# Mutating a nanobody against the ribonuclease P protein component

The target was the ribonuclease P protein component from Alphaproteobacteria.

Target sequence: MSLPHLKKRKEFLAANKAPYQARPSVVVQCRARNDETDDMRIGFTATKKTGNAVARNRAKRRMREAARALLPQHGRPGHDYVFIARDATKSCDWQGLLDDVKRALIRLSPKV

Starting nanobody, numbered sequentially along its chain: EVQLLESGGGEVQPGGSLRLSCAASGFSVSTSALSWYRQAPGKQREWVSTINTGGNTFYAESVKGRFTISRDNAKNTLYLQMSSLRAEDTAVYYCAKIDLIILGDYDIFNYYWGQGTLVTVKP

The two are predicted to dock like this:
Amino acid sequence: MSLPHLKKRKEFLAANKAPYQARPSVVVQCRARNDETDDMRIGFTATKKTGNAVARNRAKRRMREAARALLPQHGRPGHDYVFIARDATKSCDWQGLLDDVKRALIRLSPKV
Amino acid sequence: EVQLLESGGGEVQPGGSLRLSCAASGFSVSTSALSWYRQAPGKQREWVSTINTGGNTFYAESVKGRFTISRDNAKNTLYLQMSSLRAEDTAVYYCAKIDLIILGDYDIFNYYWGQGTLVTVKP
Repeated sequence: MSLPHLKKRKEFLAANKAPYQARPSVVVQCRARNDETDDMRIGFTATKKTGNAVARNRAKRRMREAARALLPQHGRPGHDYVFIARDATKSCDWQGLLDDVKRALIRLSPKV
Repeated sequence: EVQLLESGGGEVQPGGSLRLSCAASGFSVSTSALSWYRQAPGKQREWVSTINTGGNTFYAESVKGRFTISRDNAKNTLYLQMSSLRAEDTAVYYCAKIDLIILGDYDIFNYYWGQGTLVTVKP
């Protein structure tokens, strides 16, 4: 299976104008692809500000698991999502991270 | 191969009830996240309800308290029980299997769709 556009994660993250929600433990961005496909594409990033490679990988794993739990019911088909680690992402309470992700996804959904 | 076959749509009066079925083949409903979506004429497909692998259920705000998602593992079938139906519920209803594909820096939720079943709530 070839997914060439997924190899360009900077393009995936480059949307200055993409809607986002900043929560205490995570930032979530959402962008419509408008390409008539239904899959959701989900990226995870952690900057050097969130720690060393071990800390960054831990934050990404936690965000990935939260996205796996919540995107099936709160995600929008045909959209790209980017989860961006904050300092708390790697170590905050699990339910707190889930709540932050859920609230971000709801606010990124269409009004009403 | 993955196949999803919806049935149970039809015409109903406002306030009425219908049960939709989605017969699955090529996978087990007990081990998959499954969803219902609907699409009214001229509108984008919208999420209605999900049942996850753990059996937890979730609903769009517009259907909470009126619709119930469930599954029957023995019949390998997903259900949507709809009650207190309204004109705005008129749509083609689709069941969906959502696969998580984990790739290095990215994940993909990939959708398999049924062909849909029409629900019409008469005025």

Every structure here was computed, and every verdict on binding is a prediction from the modeled interface, not a measurement.

Step 1. The mutation D107E lengthened an acidic side chain in the nanobody's CDR3 loop by one carbon. The starting design had no reliable placement on the target, so the partners of D107 were unknown. The change was predicted to be deleterious, and the starting design remained the parent sequence. The variant could not be placed either, leaving no contacts to explain the result.

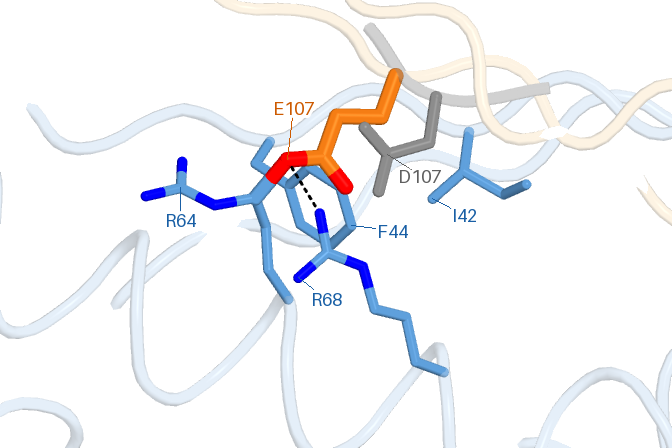
D107E near target I42, F44, R64 and R68, with the old side chain in gray, the new one in orange and target residues in blue. These views use one predicted model apiece and draw its polar contacts as dashes; the discussion ignores those that don't recur across predictions.

Step 2. G104Y and F109Y put two tyrosines into CDR3, at positions whose contacts were likewise unknown. By the model, this variant was less likely to bind, and it was dropped. Its position on the target stayed uncertain, and the effects of the two mutations could not be separated.

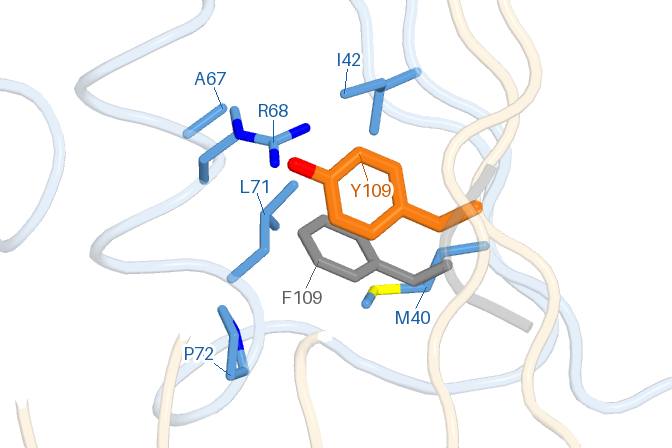
F109Y among target M40, I42, A67, R68, L71 and P72.

Step 3. I101W exchanged a CDR3 isoleucine, also without assignable partners, for the largest aromatic side chain. The prediction was deleterious, so I101 stayed. No dependable complex emerged to show why.

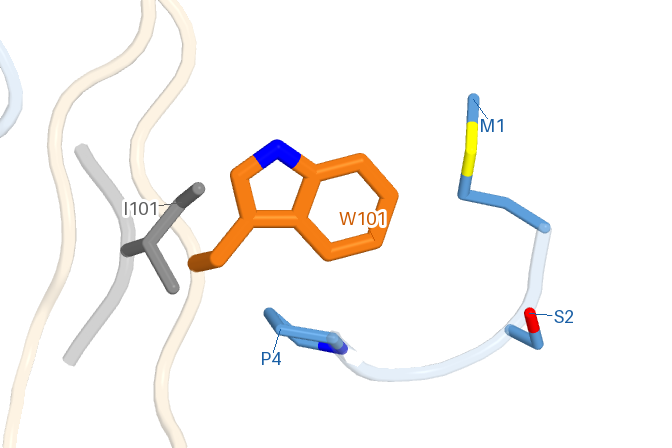
I101W near target M1, S2 and P4, with the old binder laid onto the new pose.

Step 4. I102T replaced the next isoleucine, whose contacts were equally unknown, with a smaller branched residue bearing a hydroxyl. This mutation was predicted to be beneficial and entered the parent sequence. The nanobody now took up a well-defined position, with T102 hydrogen-bonded to R68 on a target helix. A hydroxyl probably suited that charged neighbor better than a purely hydrocarbon side chain did.

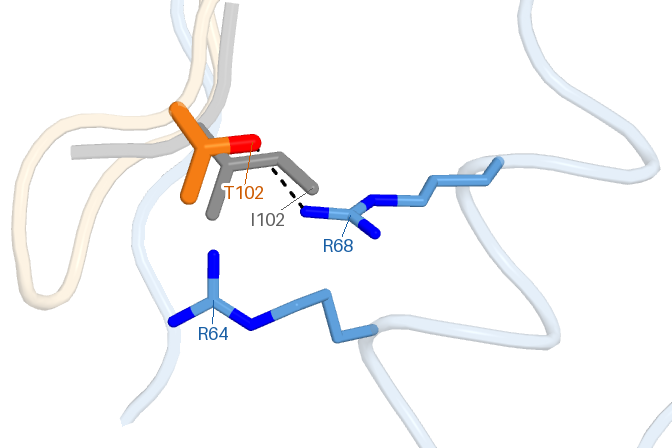
I102T beside target R64 and R68.

Step 5. I108H placed a polar ring where a CDR3 isoleucine had rested against target D39 and R41. The model made this variant far less likely to bind, and it was set aside. It no longer docked convincingly. Although D39 and R41 are charged, their side chains also have hydrocarbon stretches, which isoleucine may have fitted better.

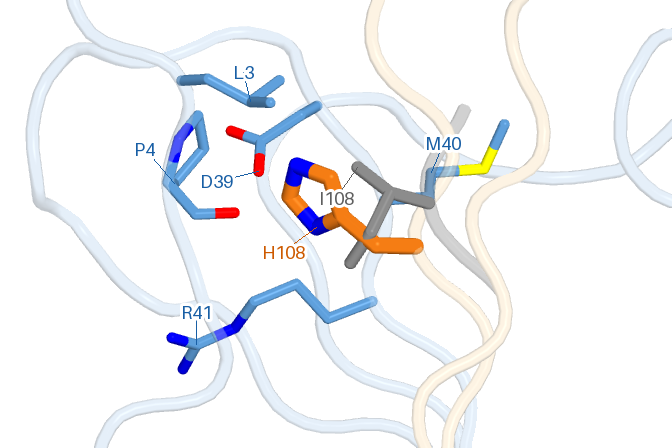
I108H with target L3, P4, D39, M40 and R41.

Step 6. Y106D, I108L and F109M changed three CDR3 residues at once. Y106 had touched target R9, F12 and G43, and I108 had touched D39 and R41. F109 had lain against target M40, I42, L71 and P72, while its backbone hydrogen-bonded to that of M40. The combination was predicted to be strongly deleterious and was not kept. The complex became uncertain, perhaps because so much packing changed together, but no single mutation could be blamed.

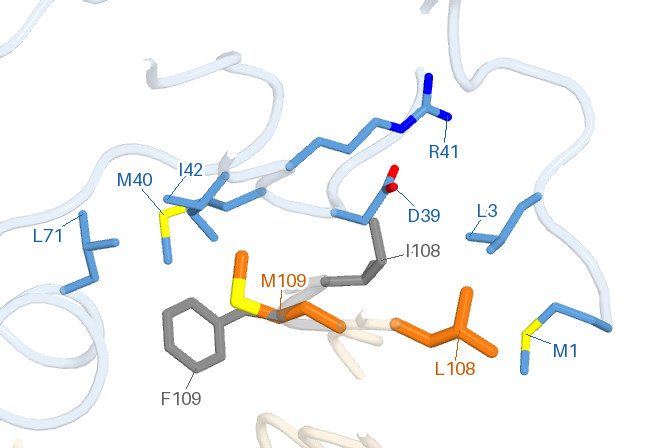
F109M and I108L near target D39, M40, R41, I42 and L71, with the variant laid onto the earlier design's pose.

Step 7. D105F swapped an acid for an aromatic ring at a CDR3 position whose backbone had paired with that of F44, in a target strand. The result was less likely to bind, by the model, so D105 was retained. F105 leaned on target K7, K8 and R9, and the backbone pairing was gone. Also lost were the hydrogen bonds from binder T102 to target R68 and from the binder's G104 backbone to target R64, along with the contact of binder Y106 with target G43. The ring seems to have drawn the loop out of alignment.

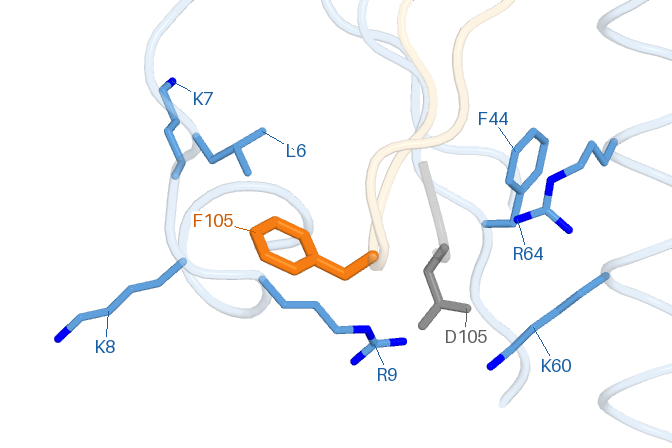
D105F with target K7, K8, R9, F44, K60 and R64.

Step 8. F58L in CDR2 came with D107G in CDR3. F58 had made no consistent contact. D107 had paired backbones with target I42, pressed against I42, F44 and R64, and formed salt bridges to R64 and R68. Together the mutations were predicted to be neutral, and the parent sequence stayed as it was. G107 kept only the backbone bond, while binder T102, G104 and Y106 lost their links to target R68, R64 and G43, respectively. Meanwhile, L58 reached target Q73, and binder Y37 hydrogen-bonded to the backbone of target P72. These gains may have offset the losses, or the salt bridges may have contributed less than their appearance suggested.

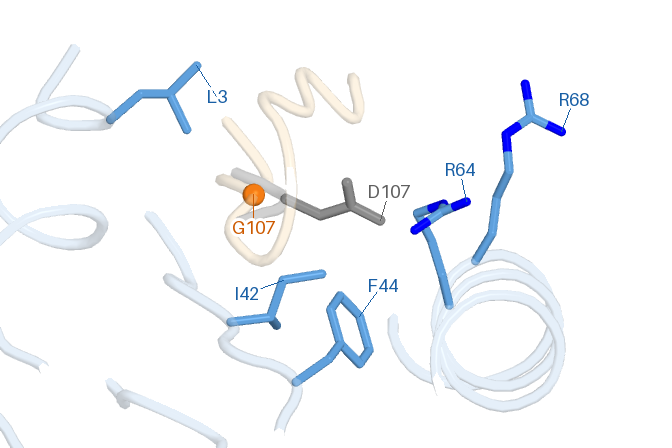
D107G with target I42, F44, R64 and R68.

Step 9. T102W and F109W introduced two tryptophans. T102 had supplied the hydrogen bond to target R68, and F109 had covered target M40, I42, L71 and P72 while pairing backbones with M40. Binding became far less likely in the model, and the pair was discarded. The nanobody had no trustworthy placement afterward. Crowding or the loss of the threonine hydroxyl could each have been responsible.

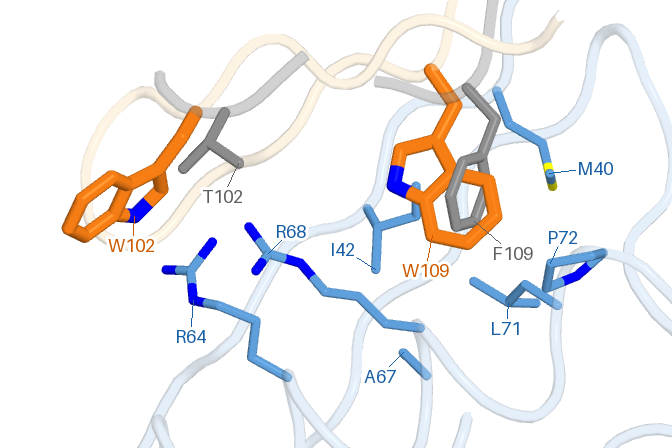
F109W and T102W among target M40, I42, R64, R68, L71 and P72.

Step 10. I98Y enlarged a residue near the start of CDR3 that had made no lasting contact with the target. The prediction was beneficial, and Y98 joined the parent sequence. The tyrosine lay against target P72, while binder Y106 shifted from target G43 to R41. Proline offers a nonpolar ring to pack against, and covering it probably accounted for the gain.

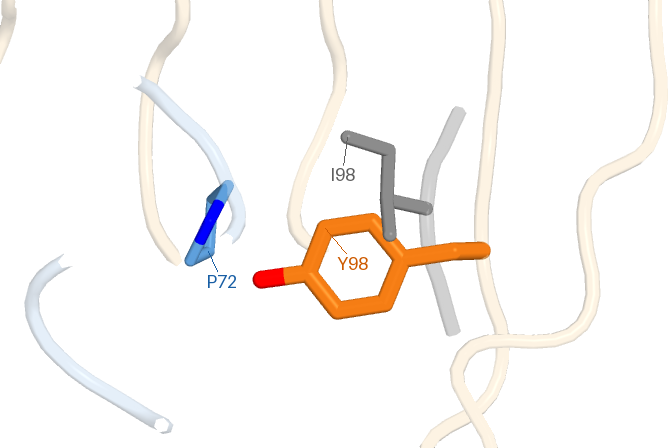
I98Y next to target P72.

Step 11. I108N put a small amide in place of the isoleucine that sat against target D39 and R41. It was predicted to be strongly deleterious, so the isoleucine stayed. As with histidine, the model could no longer settle on a complex. These single mutations suggested that position 108 needed nonpolar packing despite its charged surroundings.

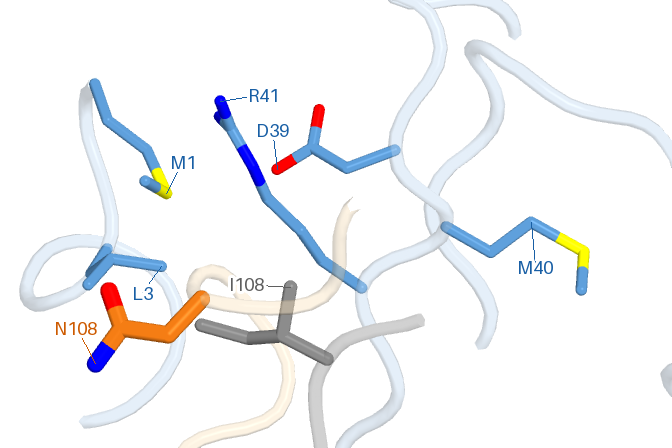
I108N near target D39, M40 and R41, with the variant laid onto the earlier design's pose.

Step 12. Y111N removed an aromatic ring late in CDR3 that had contacted target M40 and P77. By the model, the variant was much less likely to bind, and Y111 was kept. The docking again became unreliable. Asparagine was probably too short and polar to cover the methionine and proline.

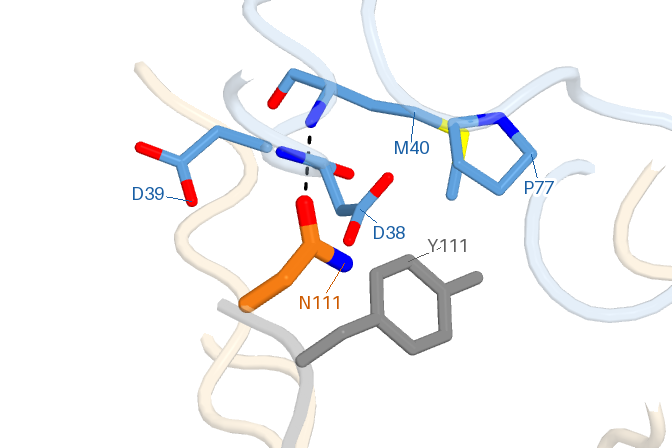
Y111N with target D38, D39, M40 and P77.

Step 13. F109Y and N110R altered neighboring CDR3 residues. F109 had paired backbones with target M40 and touched M40, I42, L71 and P72, whereas N110 had only grazed target M1 and D39. The pair was predicted to be strongly beneficial, and both were carried forward. R110 lay against D39 and formed a salt bridge with it, while Y109 kept the phenylalanine's contacts except P72. Binder Y106 moved from target R41 back to G43, and binder Y111 let go of target M40. The new charge pair is a plausible explanation, although neither mutation was tested alone.

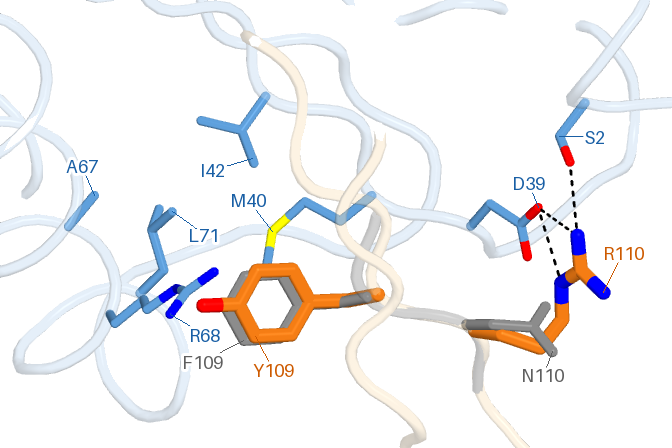
F109Y and N110R with target D39, M40, I42, A67, R68 and L71.

Step 14. A33L in CDR1 was combined with Y98L and Y106T in CDR3. A33 had lacked a regular partner, Y98 had touched target P72, and Y106 had rested on target L6, F12 and G43. This variant was more likely to bind, by the model, and became the parent sequence. L33 and L98 both met P72, as did binder Y109, which left target L71. T106 only brushed target L6, I42 and R64, and binder D105 stopped packing against target K60. Enclosing the proline may have outweighed the loss of the ring at 106, but the individual contributions were not isolated.

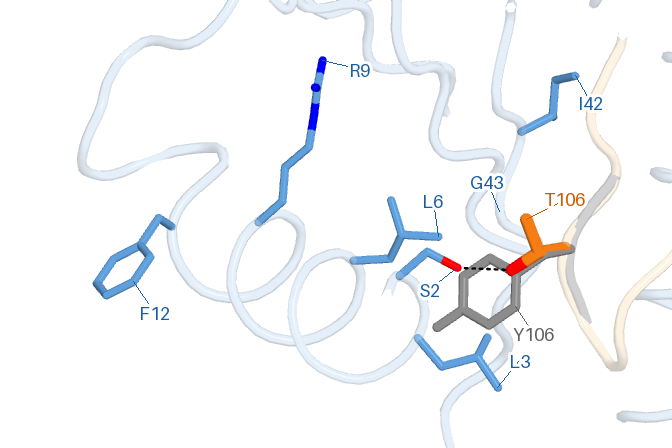
Y106T with target L6, R9, F12, I42 and G43.

Step 15. F58L, I108A and R110I came together. In the parent sequence, F58 now touched target Q73, I108 lay on target D39 and R41, and R110 held the salt bridge to D39. The set was predicted to be deleterious and was left behind. L58 still reached Q73, but A108 merely skimmed target M40, R41 and I42, and I110 touched D39 without pairing with its charge. Binder Y111 regained target M40, while binder Y37 lost target P77. Thinner packing at 108, the missing salt bridge, or both probably caused the decline.

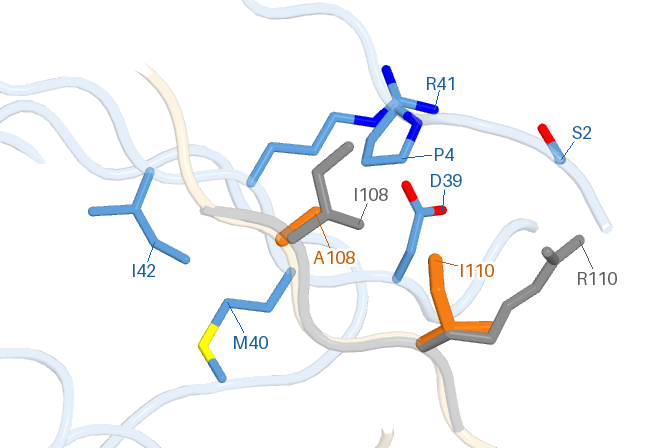
I108A and R110I near target D39, M40, R41 and I42.

Step 16. Y109A cut away the ring that had lain on target M40, I42 and P72, at a position whose backbone paired with M40. The model rated the variant less likely to bind, so Y109 remained. Alanine preserved the backbone bond and the packing with M40, which binder Y111 also picked up, but it reached neither I42 nor P72. Backbone pairing apparently could not make up for leaving that nonpolar patch less covered.

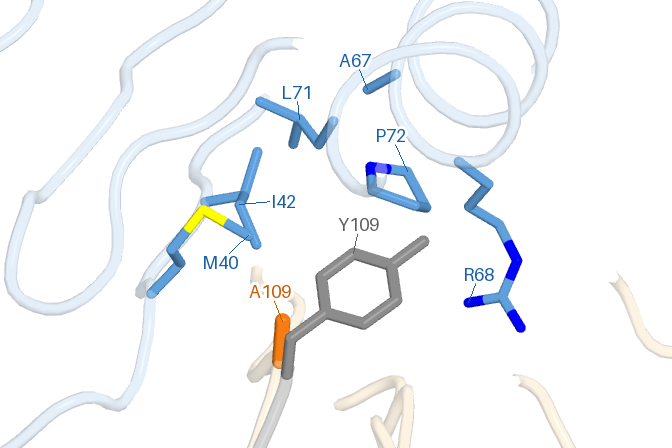
Y109A among target M40, I42, A67, R68, L71 and P72.

The best design overall came from step 14. It carried A33L, I98L, I102T, Y106T, F109Y and N110R and was, by the model, far more likely to bind than the starting nanobody, with a confidently predicted interface.

Final sequence: EVQLLESGGGEVQPGGSLRLSCAASGFSVSTSLLSWYRQAPGKQREWVSTINTGGNTFYAESVKGRFTISRDNAKNTLYLQMSSLRAEDTAVYYCAKLDLITLGDTDIYRYYWGQGTLVTVKP

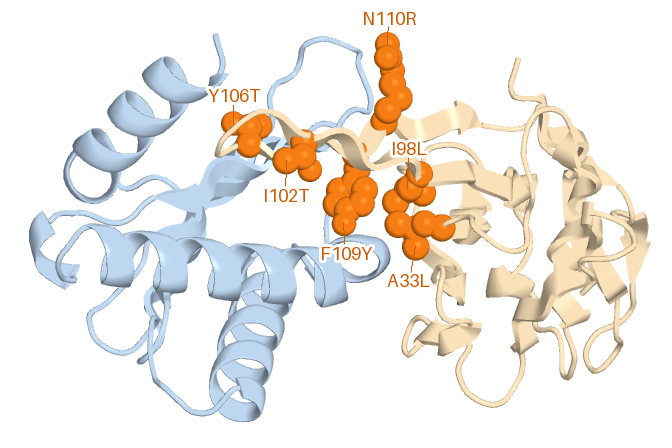
The whole final complex, with the target in pale blue, the binder in pale orange and side chains that differ from the start as orange spheres.

Against this target, the predictions favor a CDR3 that runs alongside a target strand, with the backbones of binder residues 105, 107 and 109 bonded to target F44, I42 and M40. Around that pairing they favor nonpolar packing: isoleucine at 108, phenylalanine or tyrosine at 109, and tyrosine at 111 against target P77. They also favor side chains large enough to reach target P72, such as leucine or tyrosine at 98 and possibly leucine at 33. Binder Y37, W47, F58 and W113 completed the modeled interface at target P77, Q73 and D38.

The favored polar residues match their neighbors: threonine at 102 for target R68, aspartate at 105 for a salt bridge to target K60, and probably arginine at 110 for target D39. Binder D107 complemented target R64 and R68, but its side chain, like the ring at 106, could be given up alongside certain other mutations. The predictions argue against histidine or asparagine at 108, small replacements for the rings at 109 and 111, glutamate at 107, and bulky aromatics at 101 and 105. Aromatics at 102 and 104 also deserve caution, though they were tried only in combination.